Fitting a minibinder to a bacterial HD domain protein

A lone phenylalanine sits on a helix near the start of the target, a bacterial HD domain protein, in a site that mixes hydrophobic side chains, charged residues and a loop.

Target sequence: MLSYNEQFQIALELAVEKHKNQTDKAGNPYILHPLHVMENVNSKEGKIVAILHDIIEDTDVTEDYLLKIGLSKRIVDAVVALTRSKDMDYQEYIKNLSSNPLAKEVKLADLEHNMDLKRLPTLEEKDLDRNRKYQIAYHYLINNK

Starting binder, 80 residues: MTEEEEKEEKQFKKILEFLEEKFEKYEKKKREGKTSDDEDEEFKLFAKAFLRVFKKQLEKNPKFTEPAEMVKKLEELIKN

Co-folded model of the target and the binder:
Amino acid sequence: MLSYNEQFQIALELAVEKHKNQTDKAGNPYILHPLHVMENVNSKEGKIVAILHDIIEDTDVTEDYLLKIGLSKRIVDAVVALTRSKDMDYQEYIKNLSSNPLAKEVKLADLEHNMDLKRLPTLEEKDLDRNRKYQIAYHYLINNK
Amino acid sequence: MTEEEEKEEKQFKKILEFLEEKFEKYEKKKREGKTSDDEDEEFKLFAKAFLRVFKKQLEKNPKFTEPAEMVKKLEELIKN
Repeated sequence: MLSYNEQFQIALELAVEKHKNQTDKAGNPYILHPLHVMENVNSKEGKIVAILHDIIEDTDVTEDYLLKIGLSKRIVDAVVALTRSKDMDYQEYIKNLSSNPLAKEVKLADLEHNMDLKRLPTLEEKDLDRNRKYQIAYHYLINNK
Repeated sequence: MTEEEEKEEKQFKKILEFLEEKFEKYEKKKREGKTSDDEDEEFKLFAKAFLRVFKKQLEKNPKFTEPAEMVKKLEELIKN
């Protein structure tokens, strides 16, 4: 069974490798997003989940692979809960993940980061629409336990 | 230098900028005596993880030497 430190090391190395050719809307390396989310998460396991929170959604990494490399089921279940399928309604996705405490902690930090409109080089109407969606999700999560 | 090596190098430069800012903030807080033992241990873990990342990058592309200074800083922090 891997220690917390070993799991953190493995998670970080995997995220750097798998996100290495991905960029965000502003053209910055995508890996900076999970790192920023991790900085705003308090629990130790939540930091690992934050590092990995987009890895199933945005890379070829699977739930089975995360288990095989030694990540705990608790961490992997939270990463899976944070993974939105293409056909899933966004507010339904938020409702489903809200029952997982680690996923909820990480999604709140993720939403806080994504709602920061100052990060965008330009501001378009679709950015405001997306921000409205994030605000609804954020208030749902903080008000529903 | 290949096109892919140039892309990877640009990404690592941005990661280095992020780490330099984080390192500077931590060092200032530590010099001021404002870090807890838990914060110090967390930063050592973070440093060890990125040290391995940068060492692998330097082995893969030894011509890109910009991470080498950060590697030295991280190694010294871990020793203390």

The binder's first helix lies against target Pro29, Ile31 and Leu35, while its second runs past target Phe8, Leu12 and Val16. All structures and binding changes here come from computational prediction, with nothing measured. Each trial mutates the best design so far.

Binder Ala49, in the second helix, rests against target Phe8 and Gln9, with a backbone hydrogen bond to the latter. How does A49S affect the favourability of binding?

Prediction: It goes up. Serine keeps both neighbours, though the backbone bond disappears, so the contacts do not explain the gain. A49S is carried forward.

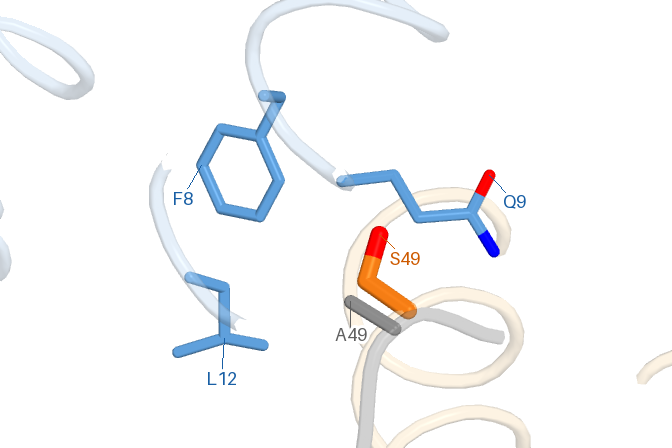
A49S beside target Phe8, Gln9 and Leu12, with the old side chain gray, the new one orange and target residues blue. Only one of the repeated predictions is pictured each time, with dashes for its possible hydrogen bonds; the text goes by what most predictions agree on, which may be fewer bonds.

Binder Gln11 touches target Lys20, Pro29 and Ile31 and hydrogen-bonds to the Val16 backbone; binder Glu42 forms a salt bridge with target Lys47. What are Q11N and E42F likely to do to binding?

Prediction: Likely enhance it. Asn11 bonds to the backbone of target Lys20, and Phe42 lies against target Phe8, Met38 and Lys47. Covering that hydrophobic patch may outweigh the lost salt bridge, although either mutation could be responsible. Both are kept.

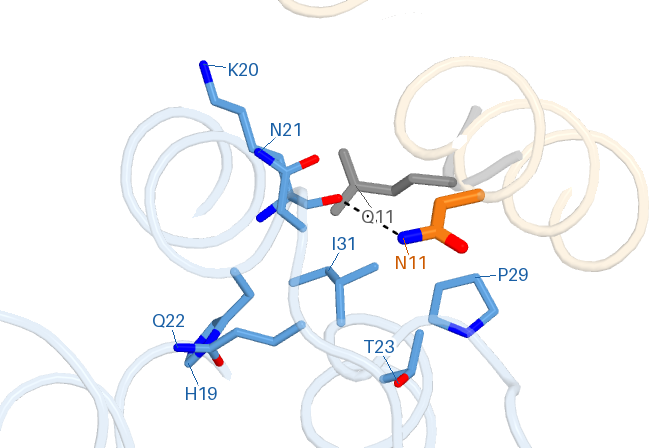
Q11N near target Lys20, Pro29 and Ile31.

Binder Asp37, in the second helix, has no lasting contact with the target. What is the binding consequence of D37K?

Prediction: None. Lysine finds no partner either, which probably explains why reversing the charge matters so little. Asp37 stays.

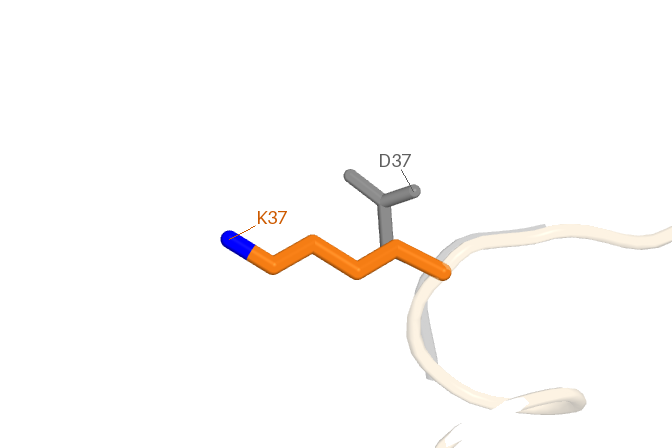
D37K, with no target residue near enough to draw.

Binder Leu45 nestles among target Tyr4, Asn5, Phe8 and Gln9. Is L45W better, worse or the same for binding, compared with the best design so far?

Prediction: Far worse. Tryptophan bonds to the backbone of target Asn5 but leaves Tyr4 and Gln9, and binder Phe42 loses target Met38. The bulky ring seems to fit poorly and disturb its neighbours. Leu45 stays.

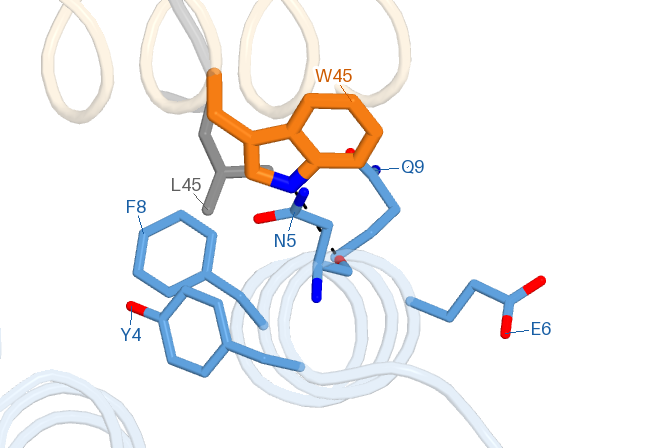
L45W among target Tyr4, Asn5, Phe8 and Gln9.

Binder Phe50 covers target Leu12, Val16 and Leu35, while binder Gln57 has no regular partner. How do F50L and Q57E affect the favourability of binding?

Prediction: It is essentially unaffected. Leu50 reaches only target Leu12, and Glu57 forms a salt bridge with target Lys20. The changes might cancel, or each might matter little. Neither is kept.

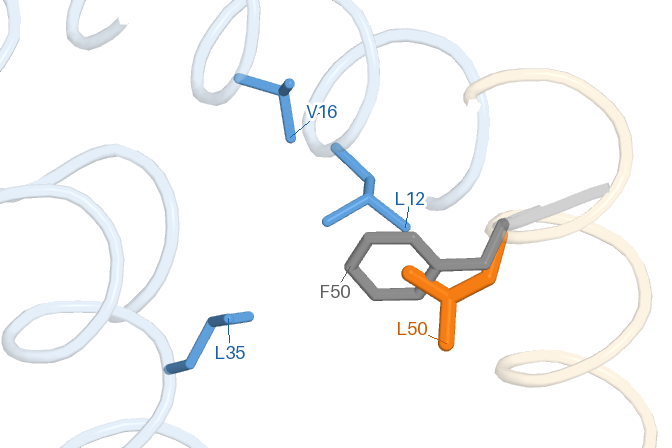
F50L beside target Leu12, Val16 and Leu35.

Near Phe50 and its hydrophobic contacts, binder Arg52 hydrogen-bonds to target Gln9 and pairs with Glu13. What are F50Y and R52L likely to do to binding?

Prediction: Likely nothing. Tyr50 retains target Leu12 and Val16, and Leu52 touches only Gln9. Binder Phe46 and Val53 now meet target Leu12, perhaps offsetting the losses. Both mutations are dropped.

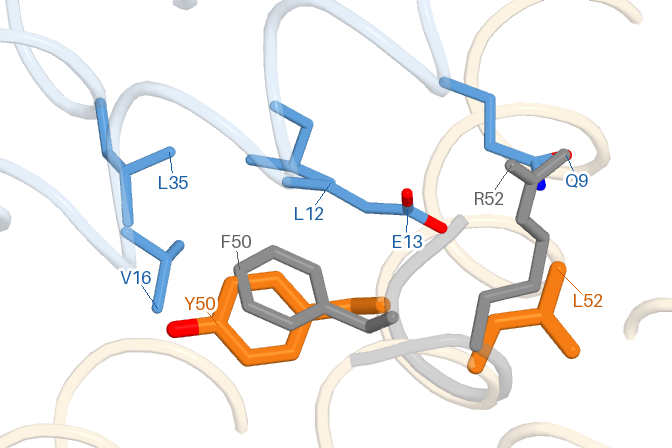
F50Y and R52L with target Gln9, Leu12, Glu13, Val16 and Leu35.

Binder Phe50 therefore still spans target Leu12, Val16 and Leu35. Is binding better, worse or the same with F50L alone?

Prediction: About the same. Leucine again holds only target Leu12, which binder Phe46 also picks up. The full ring appears dispensable, suggesting that the earlier Glu57 salt bridge adds little. Phe50 stays.

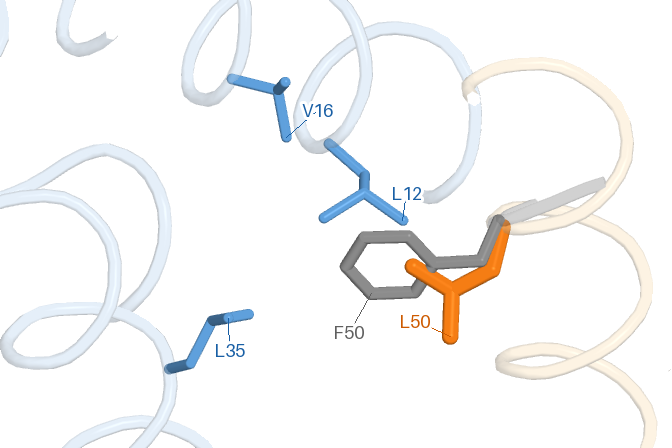
F50L facing target Leu12, Val16 and Leu35.

Binder Glu8, in the first helix, forms a salt bridge with target Lys20; binder Phe54 makes no consistent contact. What verdict describes the binding consequence of E8L with F54I?

Prediction: Improvement. Binder Leu8 lies against target Lys20, Ile54 grazes target Val16, and binder Val53 gains target Leu12. Lysine's long hydrocarbon stem may suit leucine, or the helices may settle more snugly, but the mutations cannot be credited separately. Both are carried forward.

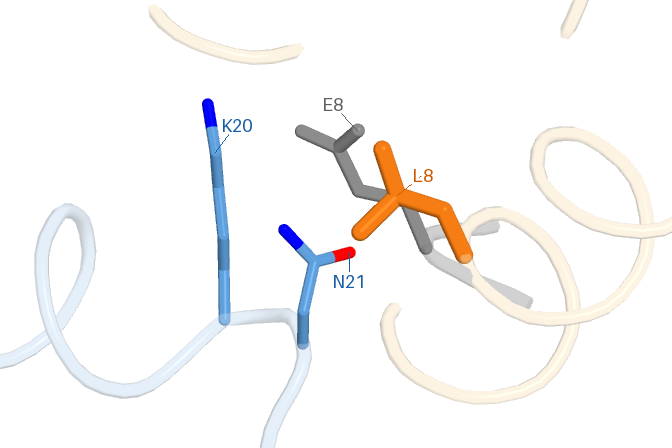
E8L next to target Lys20 and Asn21.

Binder Asn11 bonds to the backbone of target Lys20 and touches Pro29, while binder Leu45 meets target Tyr4, Asn5 and Phe8. How do N11V and L45Q affect the favourability of binding?

Prediction: It goes down sharply. Val11 keeps Pro29 but its side chain cannot hydrogen-bond, and Gln45 only brushes Asn5. Lost hydrophobic packing at 45 is a plausible cause, though both mutations may contribute. Neither is kept.

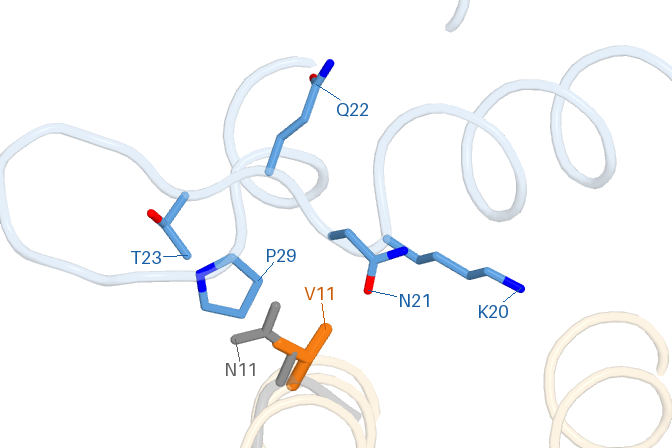
N11V near target Lys20, Asn21 and Pro29.

Binder Leu8 leans on target Lys20, and binder Val53 sits among target Leu12, Glu13 and Val16. What are L8F and V53L likely to do to binding?

Prediction: Likely diminish it greatly. The new phenylalanine keeps Lys20, but Leu53 loses Leu12. Binder Phe50 and Lys60 also part from target Val16 and Glu17, respectively. Extra bulk at either position may push the second helix out of place. Both mutations are discarded.

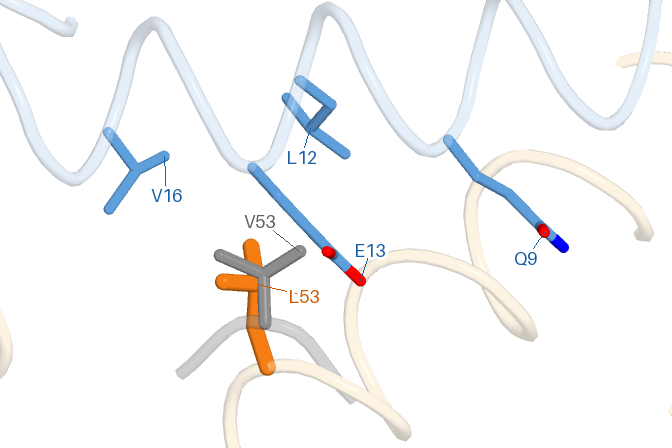
V53L among target Gln9, Leu12, Glu13 and Val16.

Binder Phe42 contacts target Phe8, Met38 and Lys47. What is the binding consequence of F42V?

Prediction: Decline. Valine reaches only Lys47. With no other contacts changing, this suggests that the ring's reach to Phe8 and Met38 matters, and that being hydrophobic is not enough. Phe42 stays.

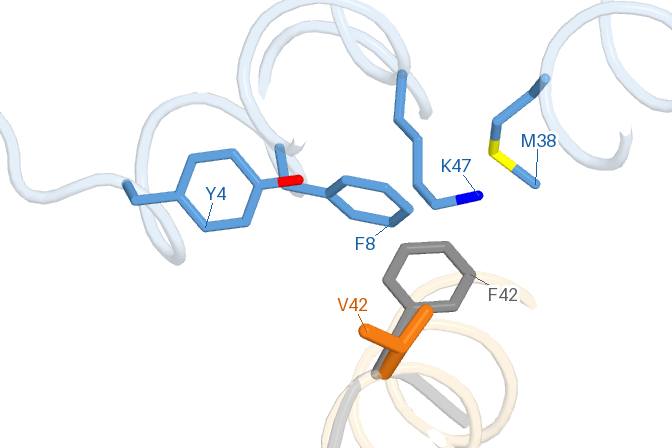
F42V with target Tyr4, Phe8, Met38 and Lys47.

Binder Phe12 has no stable target contact, while Phe42 occupies the patch just described. Is F12W with F42Y better, worse or the same for binding?

Prediction: Worse. Trp12 remains out of contact. Tyr42 keeps target Phe8 and Lys47 and bonds to Glu39, but loses Met38. Its hydroxyl may draw the ring off the methionine, although an indirect effect of Trp12 is possible. Neither is kept.

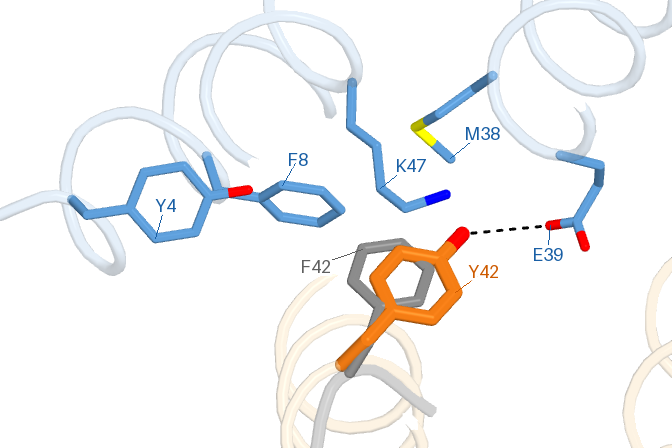
F42Y beside target Phe8, Met38, Glu39 and Lys47.

Binder Lys14 bonds to the backbone of target Gly27 and rests on Pro29; binder Arg52 by now only skims target Gln9. How do K14E and R52Q affect the favourability of binding?

Prediction: It hardly moves. Glu14 keeps Pro29 without the hydrogen bond, and Gln52 is just as peripheral as arginine. Neither positive charge seems essential. The design stays as it is.

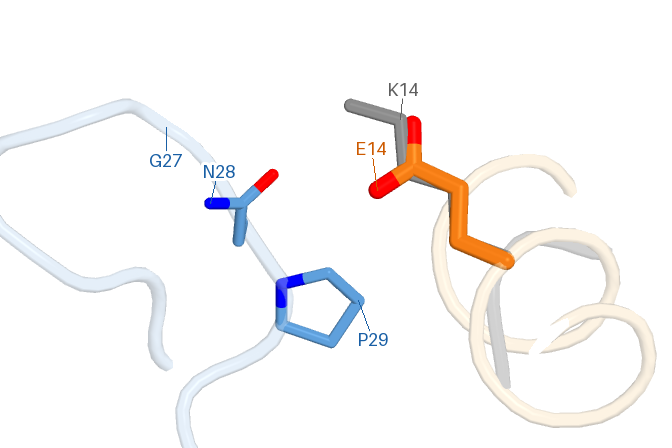
K14E by target Gly27, Asn28 and Pro29.

Binder Asn11 holds the target's Lys20 backbone and Pro29, and binder Phe42 covers target Phe8, Met38 and Lys47. What are N11D and F42Q likely to do to binding?

Prediction: Likely diminish it. Asp11 loses the backbone bond. Gln42 hydrogen-bonds to target Tyr4 but gives up Phe8 and Met38. A polar contact again looks like poor compensation for hydrophobic packing, though Asp11 may share the blame. Both are dropped.

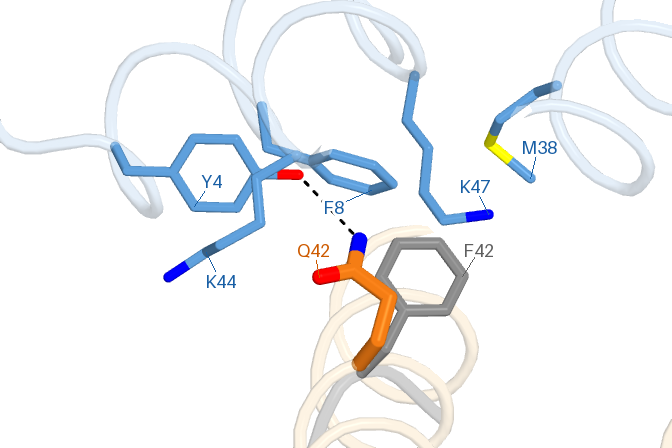
F42Q near target Tyr4, Phe8, Met38 and Lys47.

Binder Lys14 still meets the target loop at Gly27 and Pro29. What verdict sums up the binding consequence of K14M?

Prediction: None. Methionine trades the Gly27 hydrogen bond for contact with target Asn28 and keeps Pro29. As with glutamate, a side chain that can rest on the proline may suffice. Lys14 stays.

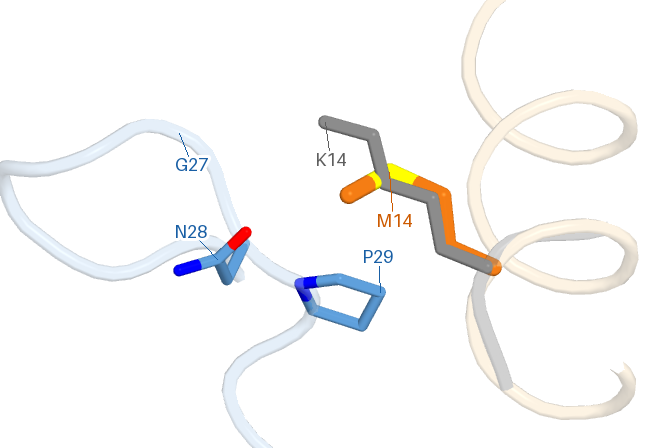
K14M alongside target Gly27, Asn28 and Pro29.

Binder Asn11 bonds to the target's Lys20 backbone, and Phe18, further along the same helix, lies on target Leu32 and Leu35. Is binding better, worse or the same with N11Q and F18E?

Prediction: About the same. Gln11 touches target Pro29 without the bond, and Glu18 keeps only Leu32. Neither is adopted, but this tolerance suggests that the earlier setbacks involving position 11 owe more to the accompanying mutations at 45 and 42.

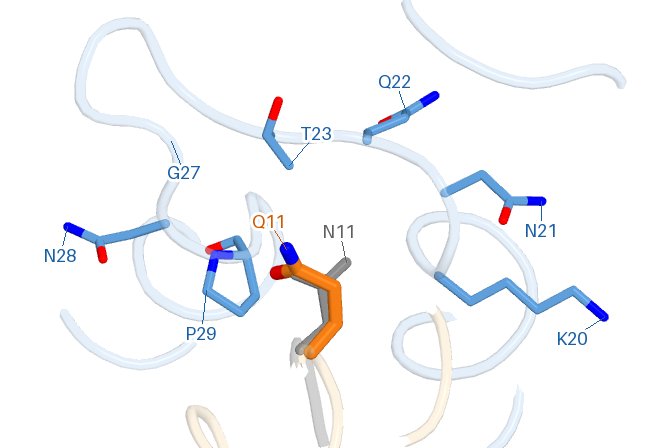
N11Q near target Lys20, Asn21 and Pro29.

Binder Ile15 sits against target Pro29 and Ile31, while binder Arg52 just reaches target Gln9. How do I15L and R52I affect the favourability of binding?

Prediction: It is about unchanged. Leu15 lightly touches target Val16, Pro29, Ile31, Leu32 and Leu35, and Ile52 settles against Gln9. Broader, looser contact may substitute for a close fit. Neither is kept.

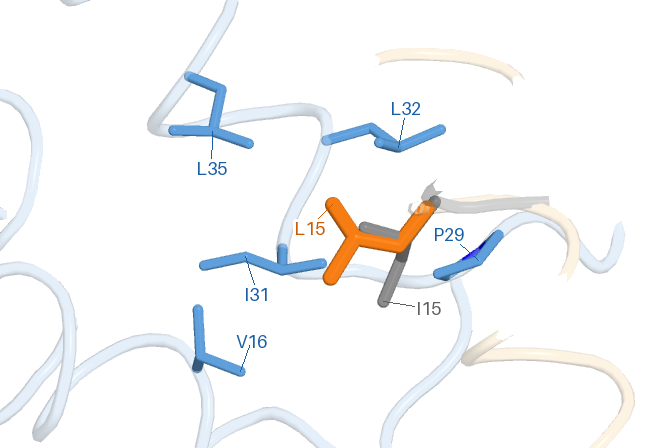
I15L among target Val16, Pro29, Ile31, Leu32 and Leu35.

Binder Arg52 retains its glancing contact with target Gln9. What is R52Q alone likely to do to binding?

Prediction: Likely nothing. Glutamine also just brushes Gln9. Together with the leucine and isoleucine variants, this points to an undemanding position. Arg52 stays.

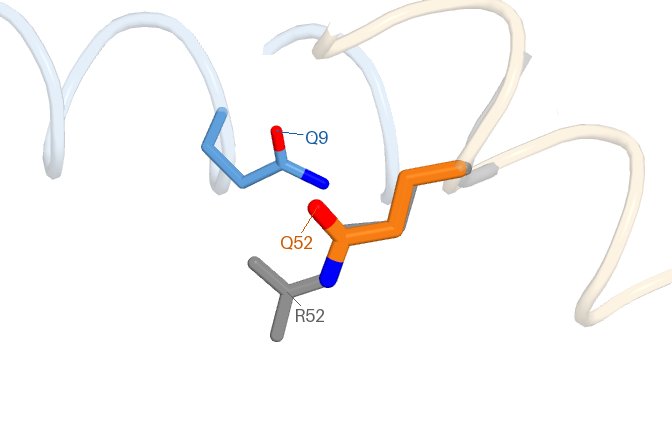
R52Q next to target Gln9.

Binder Phe46 presses against target Phe8 and Met38, and binder Lys56 forms a salt bridge with target Glu13. What is the binding consequence of F46E with K56R?

Prediction: Decline. Arg56 preserves the salt bridge, but Glu46 loses Met38 and binder Phe42 slips off target Phe8. A charge in this hydrophobic patch is the likelier cause, though it is not tested alone. Neither is kept.

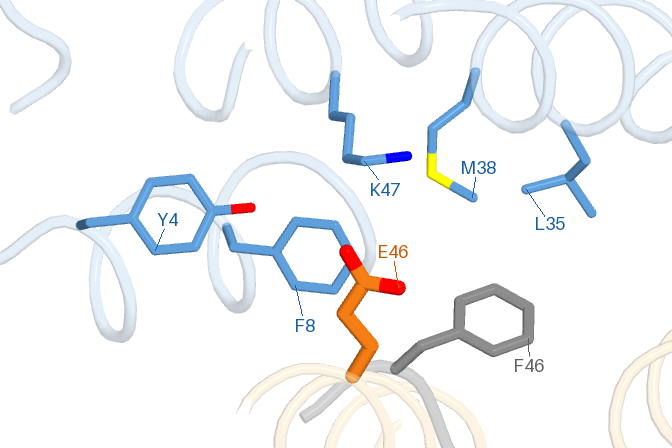
F46E with target Tyr4, Phe8, Leu35, Met38 and Lys47.

The best design overall comes from the eighth trial and carries E8L, Q11N, E42F, A49S and F54I. It is predicted to bind far better than the starting design, with a confidently modelled interface.

Final sequence: MTEEEEKLEKNFKKILEFLEEKFEKYEKKKREGKTSDDEDEFFKLFAKSFLRVIKKQLEKNPKFTEPAEMVKKLEELIKN

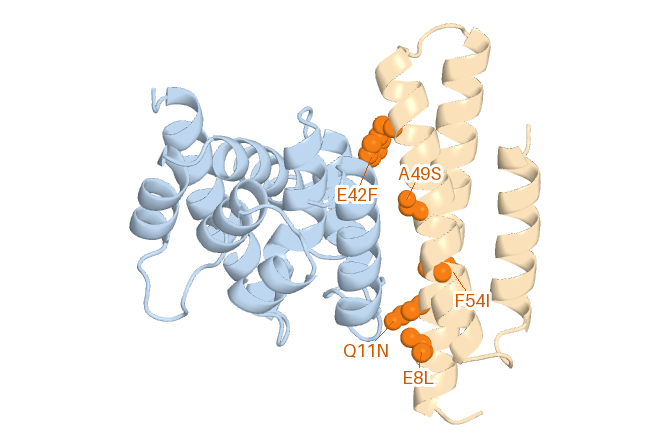
The final complex, with the target pale blue, the binder pale orange and side chains that differ from the start as orange spheres.

For this target, the predictions favour well-fitted hydrophobic cover around its Phe8 and Met38: phenylalanines at binder positions 42 and 46, and leucine at 45. Further along that helix, they favour serine at 49 beside target Gln9, a sizeable hydrophobic or aromatic residue at 50, and probably a compact valine at 53 against target Leu12 and Val16. Binder Leu8 and Ile54 are favoured as a pair.

Around this core, binder Asn11, Lys14 and Ile15 meet target Pro29, while binder Lys22, Lys56 and Lys60 pair with target Glu39, Glu13 and Glu17, though no trial isolates those salt bridges. Binder positions 14, 37 and 52 tolerate the substitutions tried. The predictions argue against shrinking 42, enlarging 45, adding bulk at 8 and 53 together and, judging from paired mutations, putting polar groups at 42, 45 or 46, even where they offer a new hydrogen bond.